# Side-chain swaps in a minibinder against PqqD

The target is PqqD from Alphaproteobacteria, a peptide chaperone in pyrroloquinoline quinone biosynthesis. Its site combines a helical face with neighbouring strands and loops. All structures and binding outcomes described here are computed predictions, not measurements.

Target sequence: MTDSAVPRFATGMKFRFDTVRERWVVLGPERLFLPDETAVEVLKLVDGQRSLDDIADALAARFDAPRETIAVDVAAMLRDLAEKGAIRL

Starting binder, 64 residues: NLNFTERLRKGPFLVFDAKDKKGLKKQIEETLDFAKKNNGVVIDKKEVESIIEDHLKELKKEKQ

Structure prediction before any mutation:
Amino acid sequence: MTDSAVPRFATGMKFRFDTVRERWVVLGPERLFLPDETAVEVLKLVDGQRSLDDIADALAARFDAPRETIAVDVAAMLRDLAEKGAIRL
Amino acid sequence: NLNFTERLRKGPFLVFDAKDKKGLKKQIEETLDFAKKNNGVVIDKKEVESIIEDHLKELKKEKQ
Repeated sequence: MTDSAVPRFATGMKFRFDTVRERWVVLGPERLFLPDETAVEVLKLVDGQRSLDDIADALAARFDAPRETIAVDVAAMLRDLAEKGAIRL
Repeated sequence: NLNFTERLRKGPFLVFDAKDKKGLKKQIEETLDFAKKNNGVVIDKKEVESIIEDHLKELKKEKQ
């Protein structure tokens, strides 16, 4: 129910691969976010179509961790990014 | 190595305020020092500086 939210990058934010430094970055007009490899895997699934439940299911299929733990931690990360202006929930 | 969810809990990204140009180097040093002490994202200081410098150049070129 609360996990039915559909995250998307906020207007003006760009999630892109920096080929020079070989890392993913989130670039905005006022802030930059440098995710680690785990956060990158979550952010790759943020497309404005997948709900939080969809993202958790996709990650649980790939990573050896309990689905409910993934769901809680993914929601927390994306909520934090929303508070910081990178993501809209 | 931390598992997937443990990494998400350990500060999965760094945040930098690109608008604070005068304080940027200090901001980078403090942010990276904190992340290092708390097992957060690890990235070279000069690499962060270059990412931000390139981004600021791109913002200057993107006139509205």

The binder's first helix lies against the target's helices, its first strand pairs with a target strand, and its third helix crosses the target's strands and loops. Each trial is built on and compared with the reference, the best design so far.

## Phenylalanine 4 to aspartate, phenylalanine 16 to lysine, serine 50 to valine, isoleucine 51 to leucine

Binder Phe4 rests on target Thr38, Leu59, Phe63 and Ile70. Binder Phe16 and Ile51 both contact target Leu34, while Ser50 hydrogen-bonds to target Arg21. With these swaps included, the binder is predicted to fall far short of the reference. No reliable pose emerges, but charging two hydrophobic contact residues is a plausible cause.

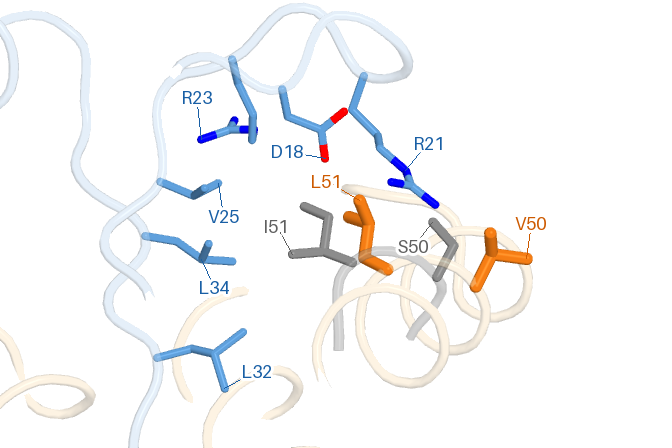
Isoleucine 51 to leucine and serine 50 to valine, overlaid on the earlier pose near target Arg21, Arg23 and Leu34, with old side chains gray, new ones orange and target residues blue. Throughout, dashed lines are the polar contacts of just the one model drawn; some don't hold up in repeat predictions, and the text doesn't count them.

## Alanine 18 to leucine

Binder Ala18, in the loop after the first strand, shares a backbone hydrogen bond with target Glu30. The sequence containing leucine is predicted to bind more tightly and becomes the reference. Leu18 keeps the bond and settles against target Glu30, Arg31 and Leu32, and binder Ile51 also reaches that leucine. The larger side chain probably buries surface that alanine leaves open.

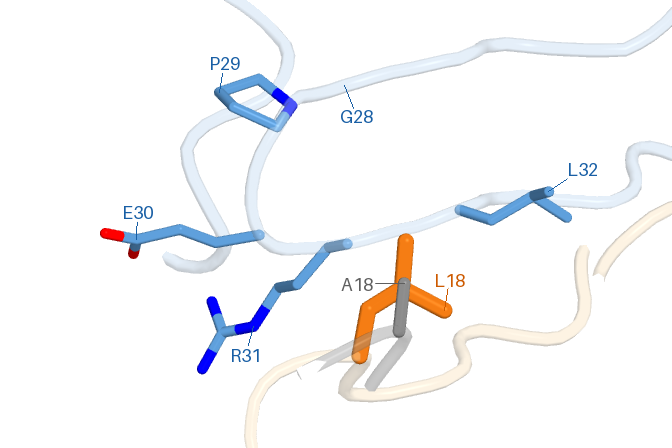
Alanine 18 to leucine, with target Glu30, Arg31 and Leu32.

## Arginine 7 to lysine, phenylalanine 16 to tryptophan, leucine 18 to lysine, serine 50 to aspartate

Binder Arg7 bonds with target Glu37 and Thr38, Phe16 and Leu18 line the target strand, and Ser50 holds target Arg21. The modelled grip of this variant loosens greatly. Lys7 and Asp50 only graze the target, Lys18 retains just target Glu30, and Trp16 shifts from target Leu34 toward Pro29. Lost polar bonds and a disturbed fit along the strand may both contribute.

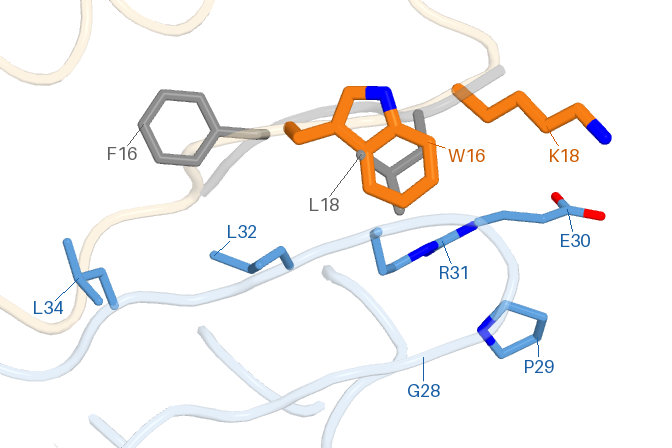
Phenylalanine 16 to tryptophan and leucine 18 to lysine, with target Pro29, Glu30, Arg31 and Leu32.

## Lysine 19 to serine

Lys19, in a binder loop, leans on target Glu30. One would expect the serine variant to bind about as tightly as the reference, which stays. Ser19 hardly reaches the glutamate, suggesting that this contact contributes little.

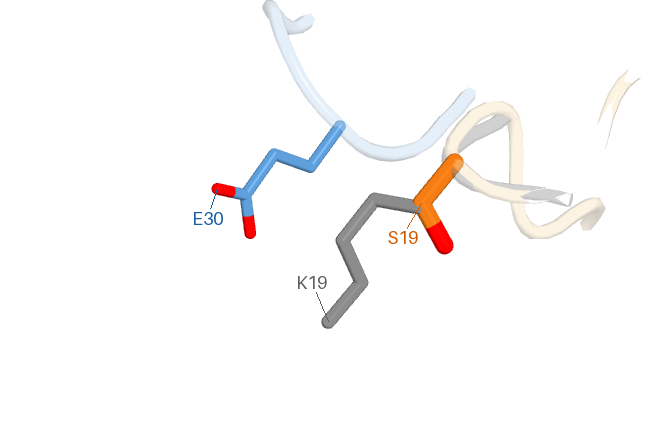
Lysine 19 to serine, with target Glu30.

## Phenylalanine 13 to tyrosine

Phe13, on the binder strand, sits among target Phe33, Pro35, Met77, Asp80, Leu81 and Lys84. With tyrosine included, predicted binding tracks the reference closely, and the swap is not kept. The ring has the same neighbours and now hydrogen-bonds to target Asp80, which may merely repay the cost of taking the hydroxyl out of water.

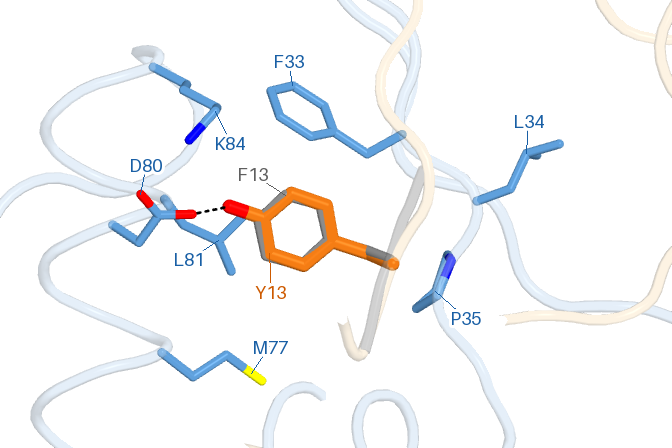
Phenylalanine 13 to tyrosine, with target Phe33, Met77, Asp80 and Lys84.

## Leucine 8 to glutamate, proline 12 to alanine, leucine 59 to phenylalanine, glutamate 62 to lysine

Binder Leu8 contacts target Thr38, Asp73 and Val74, while binder Pro12, Leu59 and Glu62 meet target Met77, Pro29 and Lys14, respectively. The sequence containing these swaps is predicted to bind far more loosely. Of the new residues only Ala12 stays engaged, through its backbone bond to target Asp36, and binder Arg9 loses its salt bridge to target Asp73. Glu8 is a likely culprit, bringing negative charge to a partly hydrophobic patch beside that aspartate, though it is not tested alone.

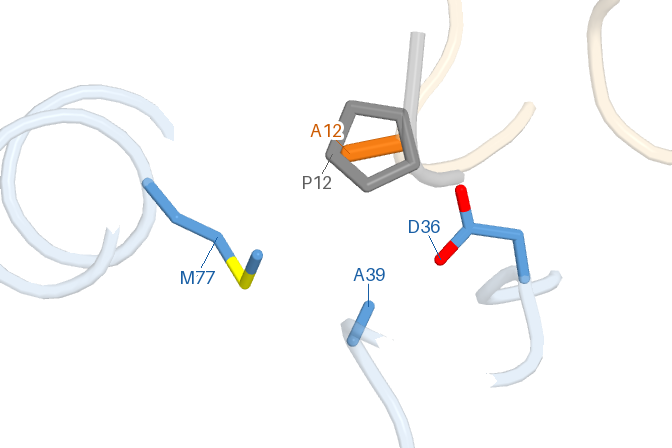
Proline 12 to alanine, with target Asp36, Ala39 and Met77.

## Leucine 14 to arginine

Leu14, on the binder strand, pairs through its backbone with target Leu34. The predicted grip of the arginine variant loosens. The backbone bond survives and binder Lys19 even gains a salt bridge to target Glu30, so the contacts do not explain the loss.

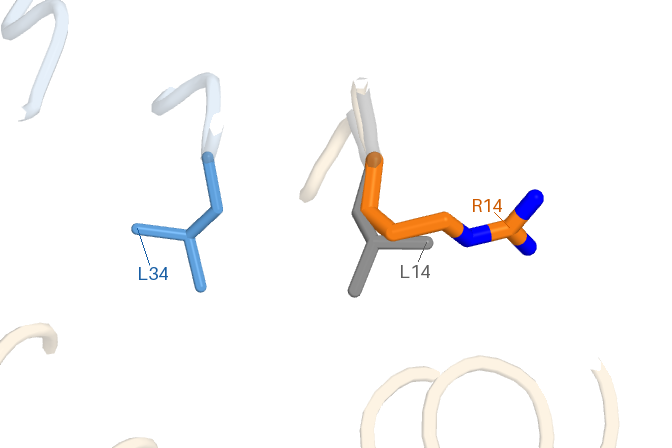
Leucine 14 to arginine, with target Leu34.

## Phenylalanine 4 to arginine, isoleucine 43 to leucine, glutamate 47 to arginine, aspartate 54 to glutamate

Binder Phe4 covers the hydrophobic patch around target Phe63, Ile43 touches target Arg23, and Glu47 and Asp54 flank target Arg21. One would expect this variant to bind more weakly than the reference. Arg4 finds no stable partner, binder Thr5 and Leu8 lose contacts, and Glu54 drops the salt bridge to target Arg21. Arg47 stays in contact and Leu43 adds target Leu34, apparently too little to offset a loosened first helix.

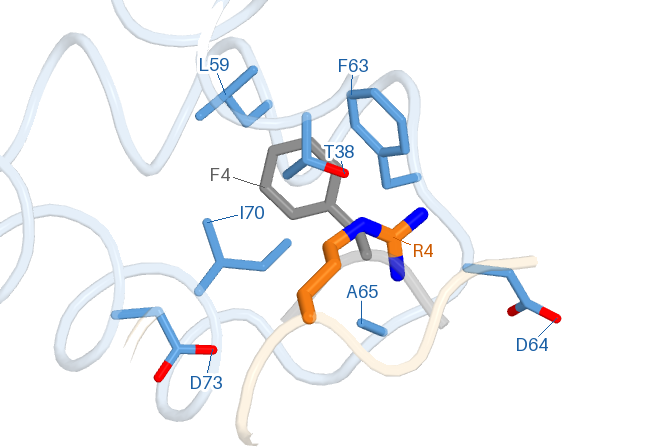
Phenylalanine 4 to arginine, with target Thr38, Leu59, Phe63 and Ile70.

## Phenylalanine 4 to arginine, serine 50 to glutamine, aspartate 54 to glutamate, leucine 59 to valine

Binder Phe4 occupies the same patch, Ser50 and Asp54 bond with target Arg21, and binder Leu59 rests on target Pro29. As long as these swaps are included, the binder is expected to underperform the reference. Gln50 and Glu54 both bond with target Arg21, although Glu54 nears the like-charged target Asp18 and Val59 only brushes the proline. Arg4 again disengages and Thr5 and Leu8 suffer the same losses, which suggests that arginine unseats the first helix.

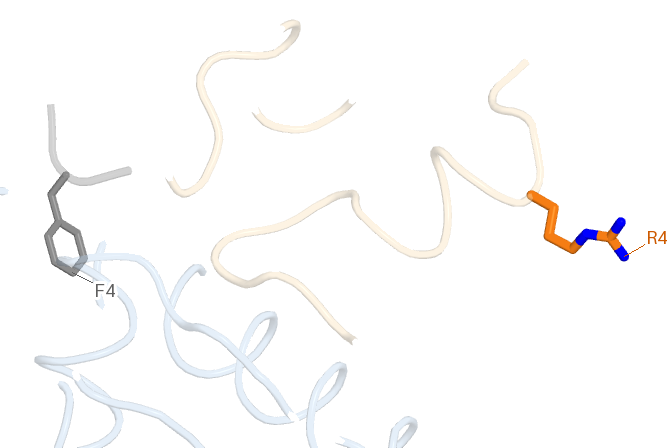
Phenylalanine 4 to arginine, with the old binder overlaid on the new pose and no target residue near enough to draw.

## Valine 41 to phenylalanine

Val41, in a binder loop, touches target Asp36. The sequence containing phenylalanine binds with essentially unchanged predicted tightness and is set aside. The ring spreads over target Leu34, Pro35 and Asp36, so wider contact here brings no evident benefit.

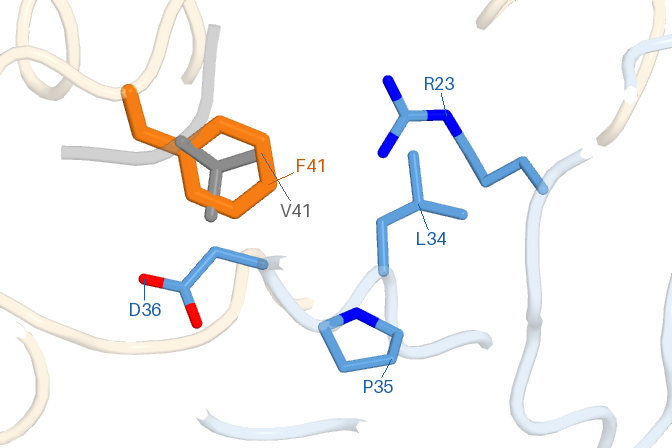
Valine 41 to phenylalanine, with target Leu34, Pro35 and Asp36.

## Phenylalanine 4 to tryptophan, phenylalanine 13 to isoleucine, phenylalanine 16 to aspartate, glutamate 47 to glutamine

Binder Phe4 and Phe13 lie against the target helices, Phe16 against target Leu34, and Glu47 against target Arg21. The computed grip of this variant loosens. Trp4 makes broader contact and hydrogen-bonds to target Asp73, and Gln47 bonds to the backbone of target Arg21. However, Ile13 leaves the pocket around target Met77, and Asp16 trades its backbone pairing with target Leu32 for a salt bridge to Arg31. The losses along the strand probably outweigh the gains.

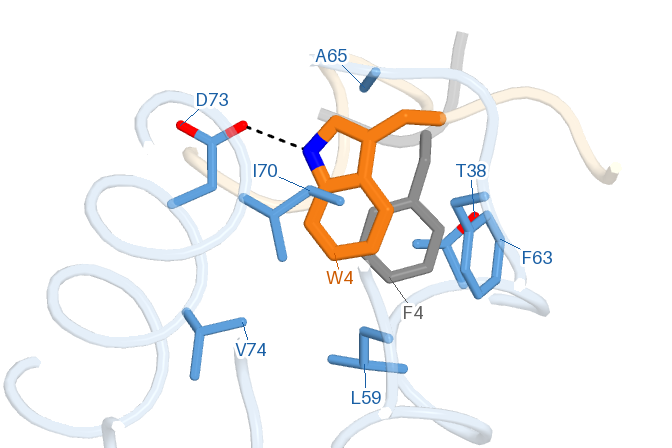
Phenylalanine 4 to tryptophan, with target Phe63, Ile70, Asp73 and Val74.

## Threonine 5 to leucine, arginine 7 to lysine, arginine 9 to lysine, lysine 63 to glutamate

Binder Thr5 touches target Thr69 and Ile70, Arg7 and Arg9 form salt bridges to target Glu37 and Asp73, and Lys63 has no lasting partner. One would expect this variant to bind about as tightly as the reference, which is retained. Leu5 adds target Ala65, Lys7 keeps its bridge, Lys9 stays in contact without one, and Glu63 remains free. Small gains and losses may cancel.

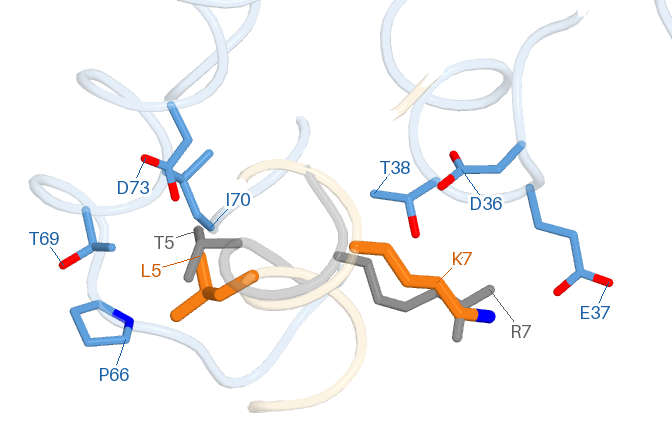
Threonine 5 to leucine and arginine 7 to lysine, with target Glu37, Thr38, Thr69 and Ile70.

## Phenylalanine 13 to tyrosine, leucine 18 to glutamate, isoleucine 43 to tyrosine, glutamate 47 to glutamine

Binder Phe13 fills the pocket by target Met77, Leu18 covers target Glu30 to Leu32, and Ile43 and Glu47 touch target Arg23 and Arg21. With these swaps included, the binder is predicted to underperform the reference. Tyr13 and Gln47 add hydrogen bonds, but Glu18 retains only target Glu30, and Tyr43 makes scant contact. Since Tyr13 alone is neutral, poorer packing at positions 18 and 43 is the likelier cause.

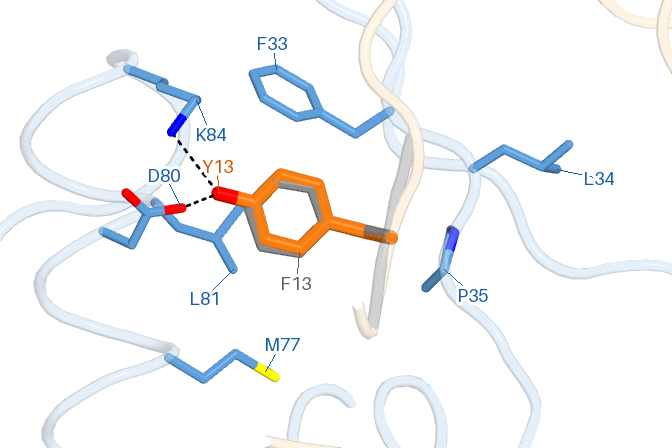
Phenylalanine 13 to tyrosine, with target Pro35, Met77, Asp80 and Lys84.

## Phenylalanine 16 to threonine, leucine 18 to alanine, aspartate 54 to methionine, histidine 55 to methionine

Binder Phe16 and Leu18 line the target strand, Asp54 pairs with target Arg21, and His55 contacts target Leu27 and Leu32 while bonding to the Gly28 backbone. The sequence containing these swaps is predicted to bind far more loosely. It cannot be placed on the target with confidence, perhaps because strand packing and polar anchors are removed together.

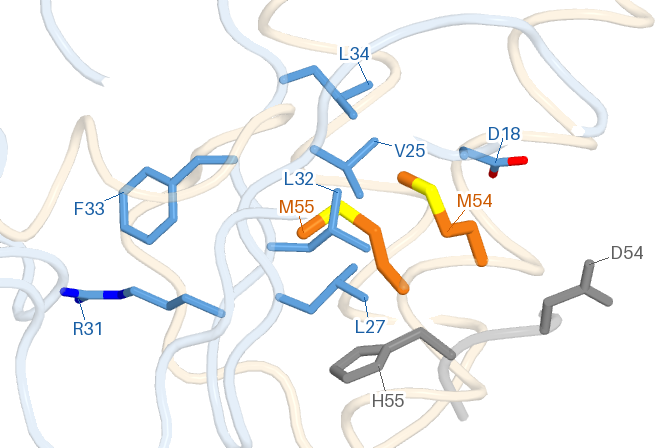
Histidine 55 to methionine and aspartate 54 to methionine, overlaid on the earlier pose near target Asp18, Leu27 and Leu32.

## Proline 12 to serine

Binder Pro12, just before the strand, touches target Met77 and shares a backbone bond with target Asp36. The modelled grip of the serine variant neither tightens nor loosens appreciably, and the reference stands. Ser12 keeps only the backbone bond, so the proline ring appears dispensable.

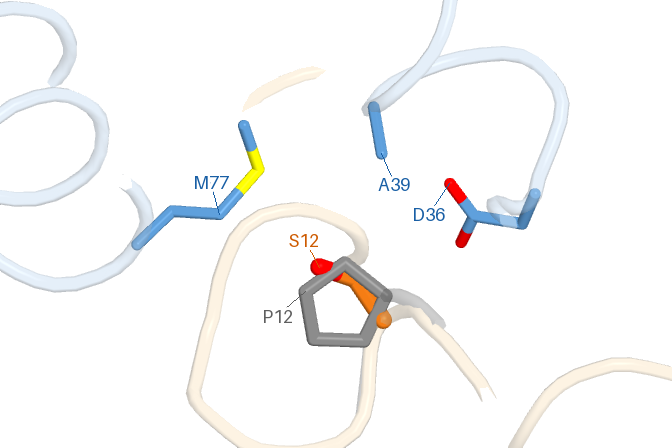
Proline 12 to serine, with target Asp36, Ala39 and Met77.

## Valine 42 to alanine

Val42, in a binder loop, only skims target Arg23. One would expect the alanine variant to bind about as tightly as the reference, and it is not carried forward. Ala42 is similarly peripheral, which probably explains the indifference.

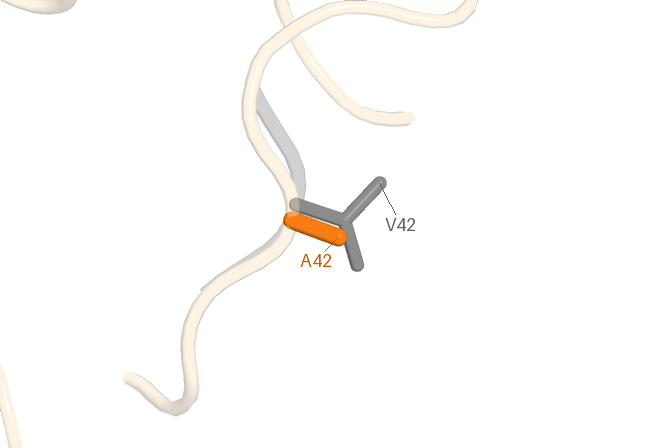
Valine 42 to alanine, with no target residue near enough to draw.

## Glutamate 47 to isoleucine, glutamate 53 to aspartate, histidine 55 to arginine, lysine 63 to arginine

In the binder's third helix, Glu47 touches target Arg21 and His55 meets target Leu27, Gly28 and Leu32, while Glu53 and Lys63 make no persistent contact. As long as these swaps are included, the binder is predicted to outbind the reference, and all four are kept. Ile47 still lies against target Arg21, and Arg55 preserves the contact with target Leu27 and the bond to Gly28 despite approaching the positive Lys14. Asp53 and Arg63 remain unengaged. Binder Glu58 gains a salt bridge to target Arg16, while Val41 leaves target Asp36. The new bridge may explain the gain, but no single swap can be credited.

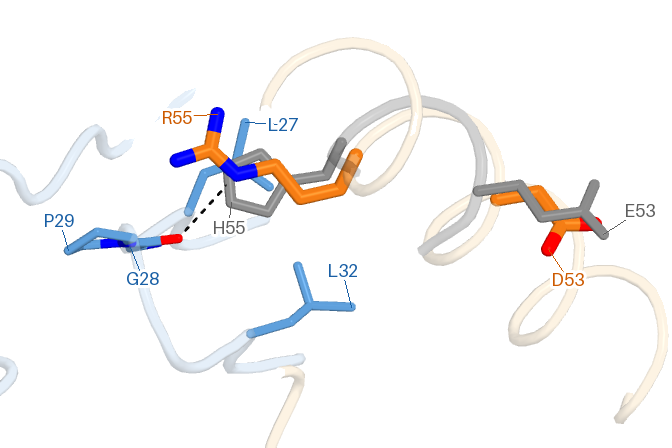
Histidine 55 to arginine and glutamate 53 to aspartate, with target Leu27, Gly28, Pro29 and Leu32.

## The resulting design and what the target wants

The best design combines alanine 18 to leucine with those four third-helix swaps, and its predicted binding is far better than that of the start.

Final binder: NLNFTERLRKGPFLVFDLKDKKGLKKQIEETLDFAKKNNGVVIDKKIVESIIDDRLKELKKERQ

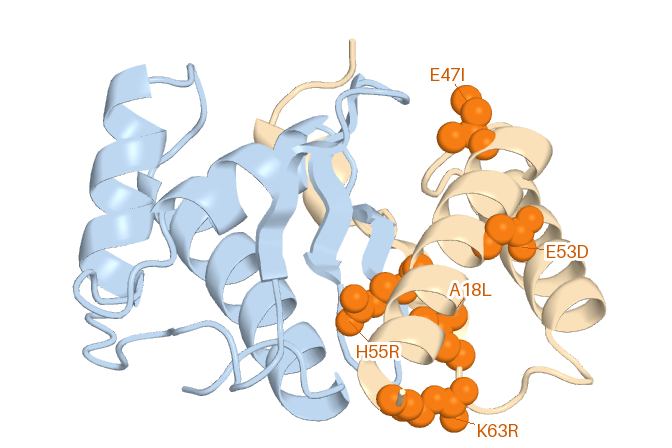
The whole final complex, with the target pale blue, the binder pale orange and side chains that differ from the start as orange spheres.

Against the target's helices, the predictions favor hydrophobic side chains at binder positions 4 and 8 and an aromatic ring, phenylalanine or tyrosine, at 13. Along the target strand they favor intact backbone pairing with binder Leu14, Phe16 and Leu18, the last being the only gain traced to one swap. In the third helix they favor a hydrophobic Ile51 amid polar anchors: binder Ser50 and Asp54 for target Arg21, a hydrogen-bond donor at 55 for target Gly28, and binder Glu58 and Glu62 for target Arg16 and Lys14.

The predictions disfavor arginine at binder position 14 and, on the evidence of combined swaps only, charge at 4, 8, 16 or 18. Every variant that replaces Phe16 fares worse, even with tryptophan. The single swaps at 12, 19, 41 and 42 change little, so these loop positions appear to offer freedom, provided that the hydrophobic anchors and strand pairing are preserved.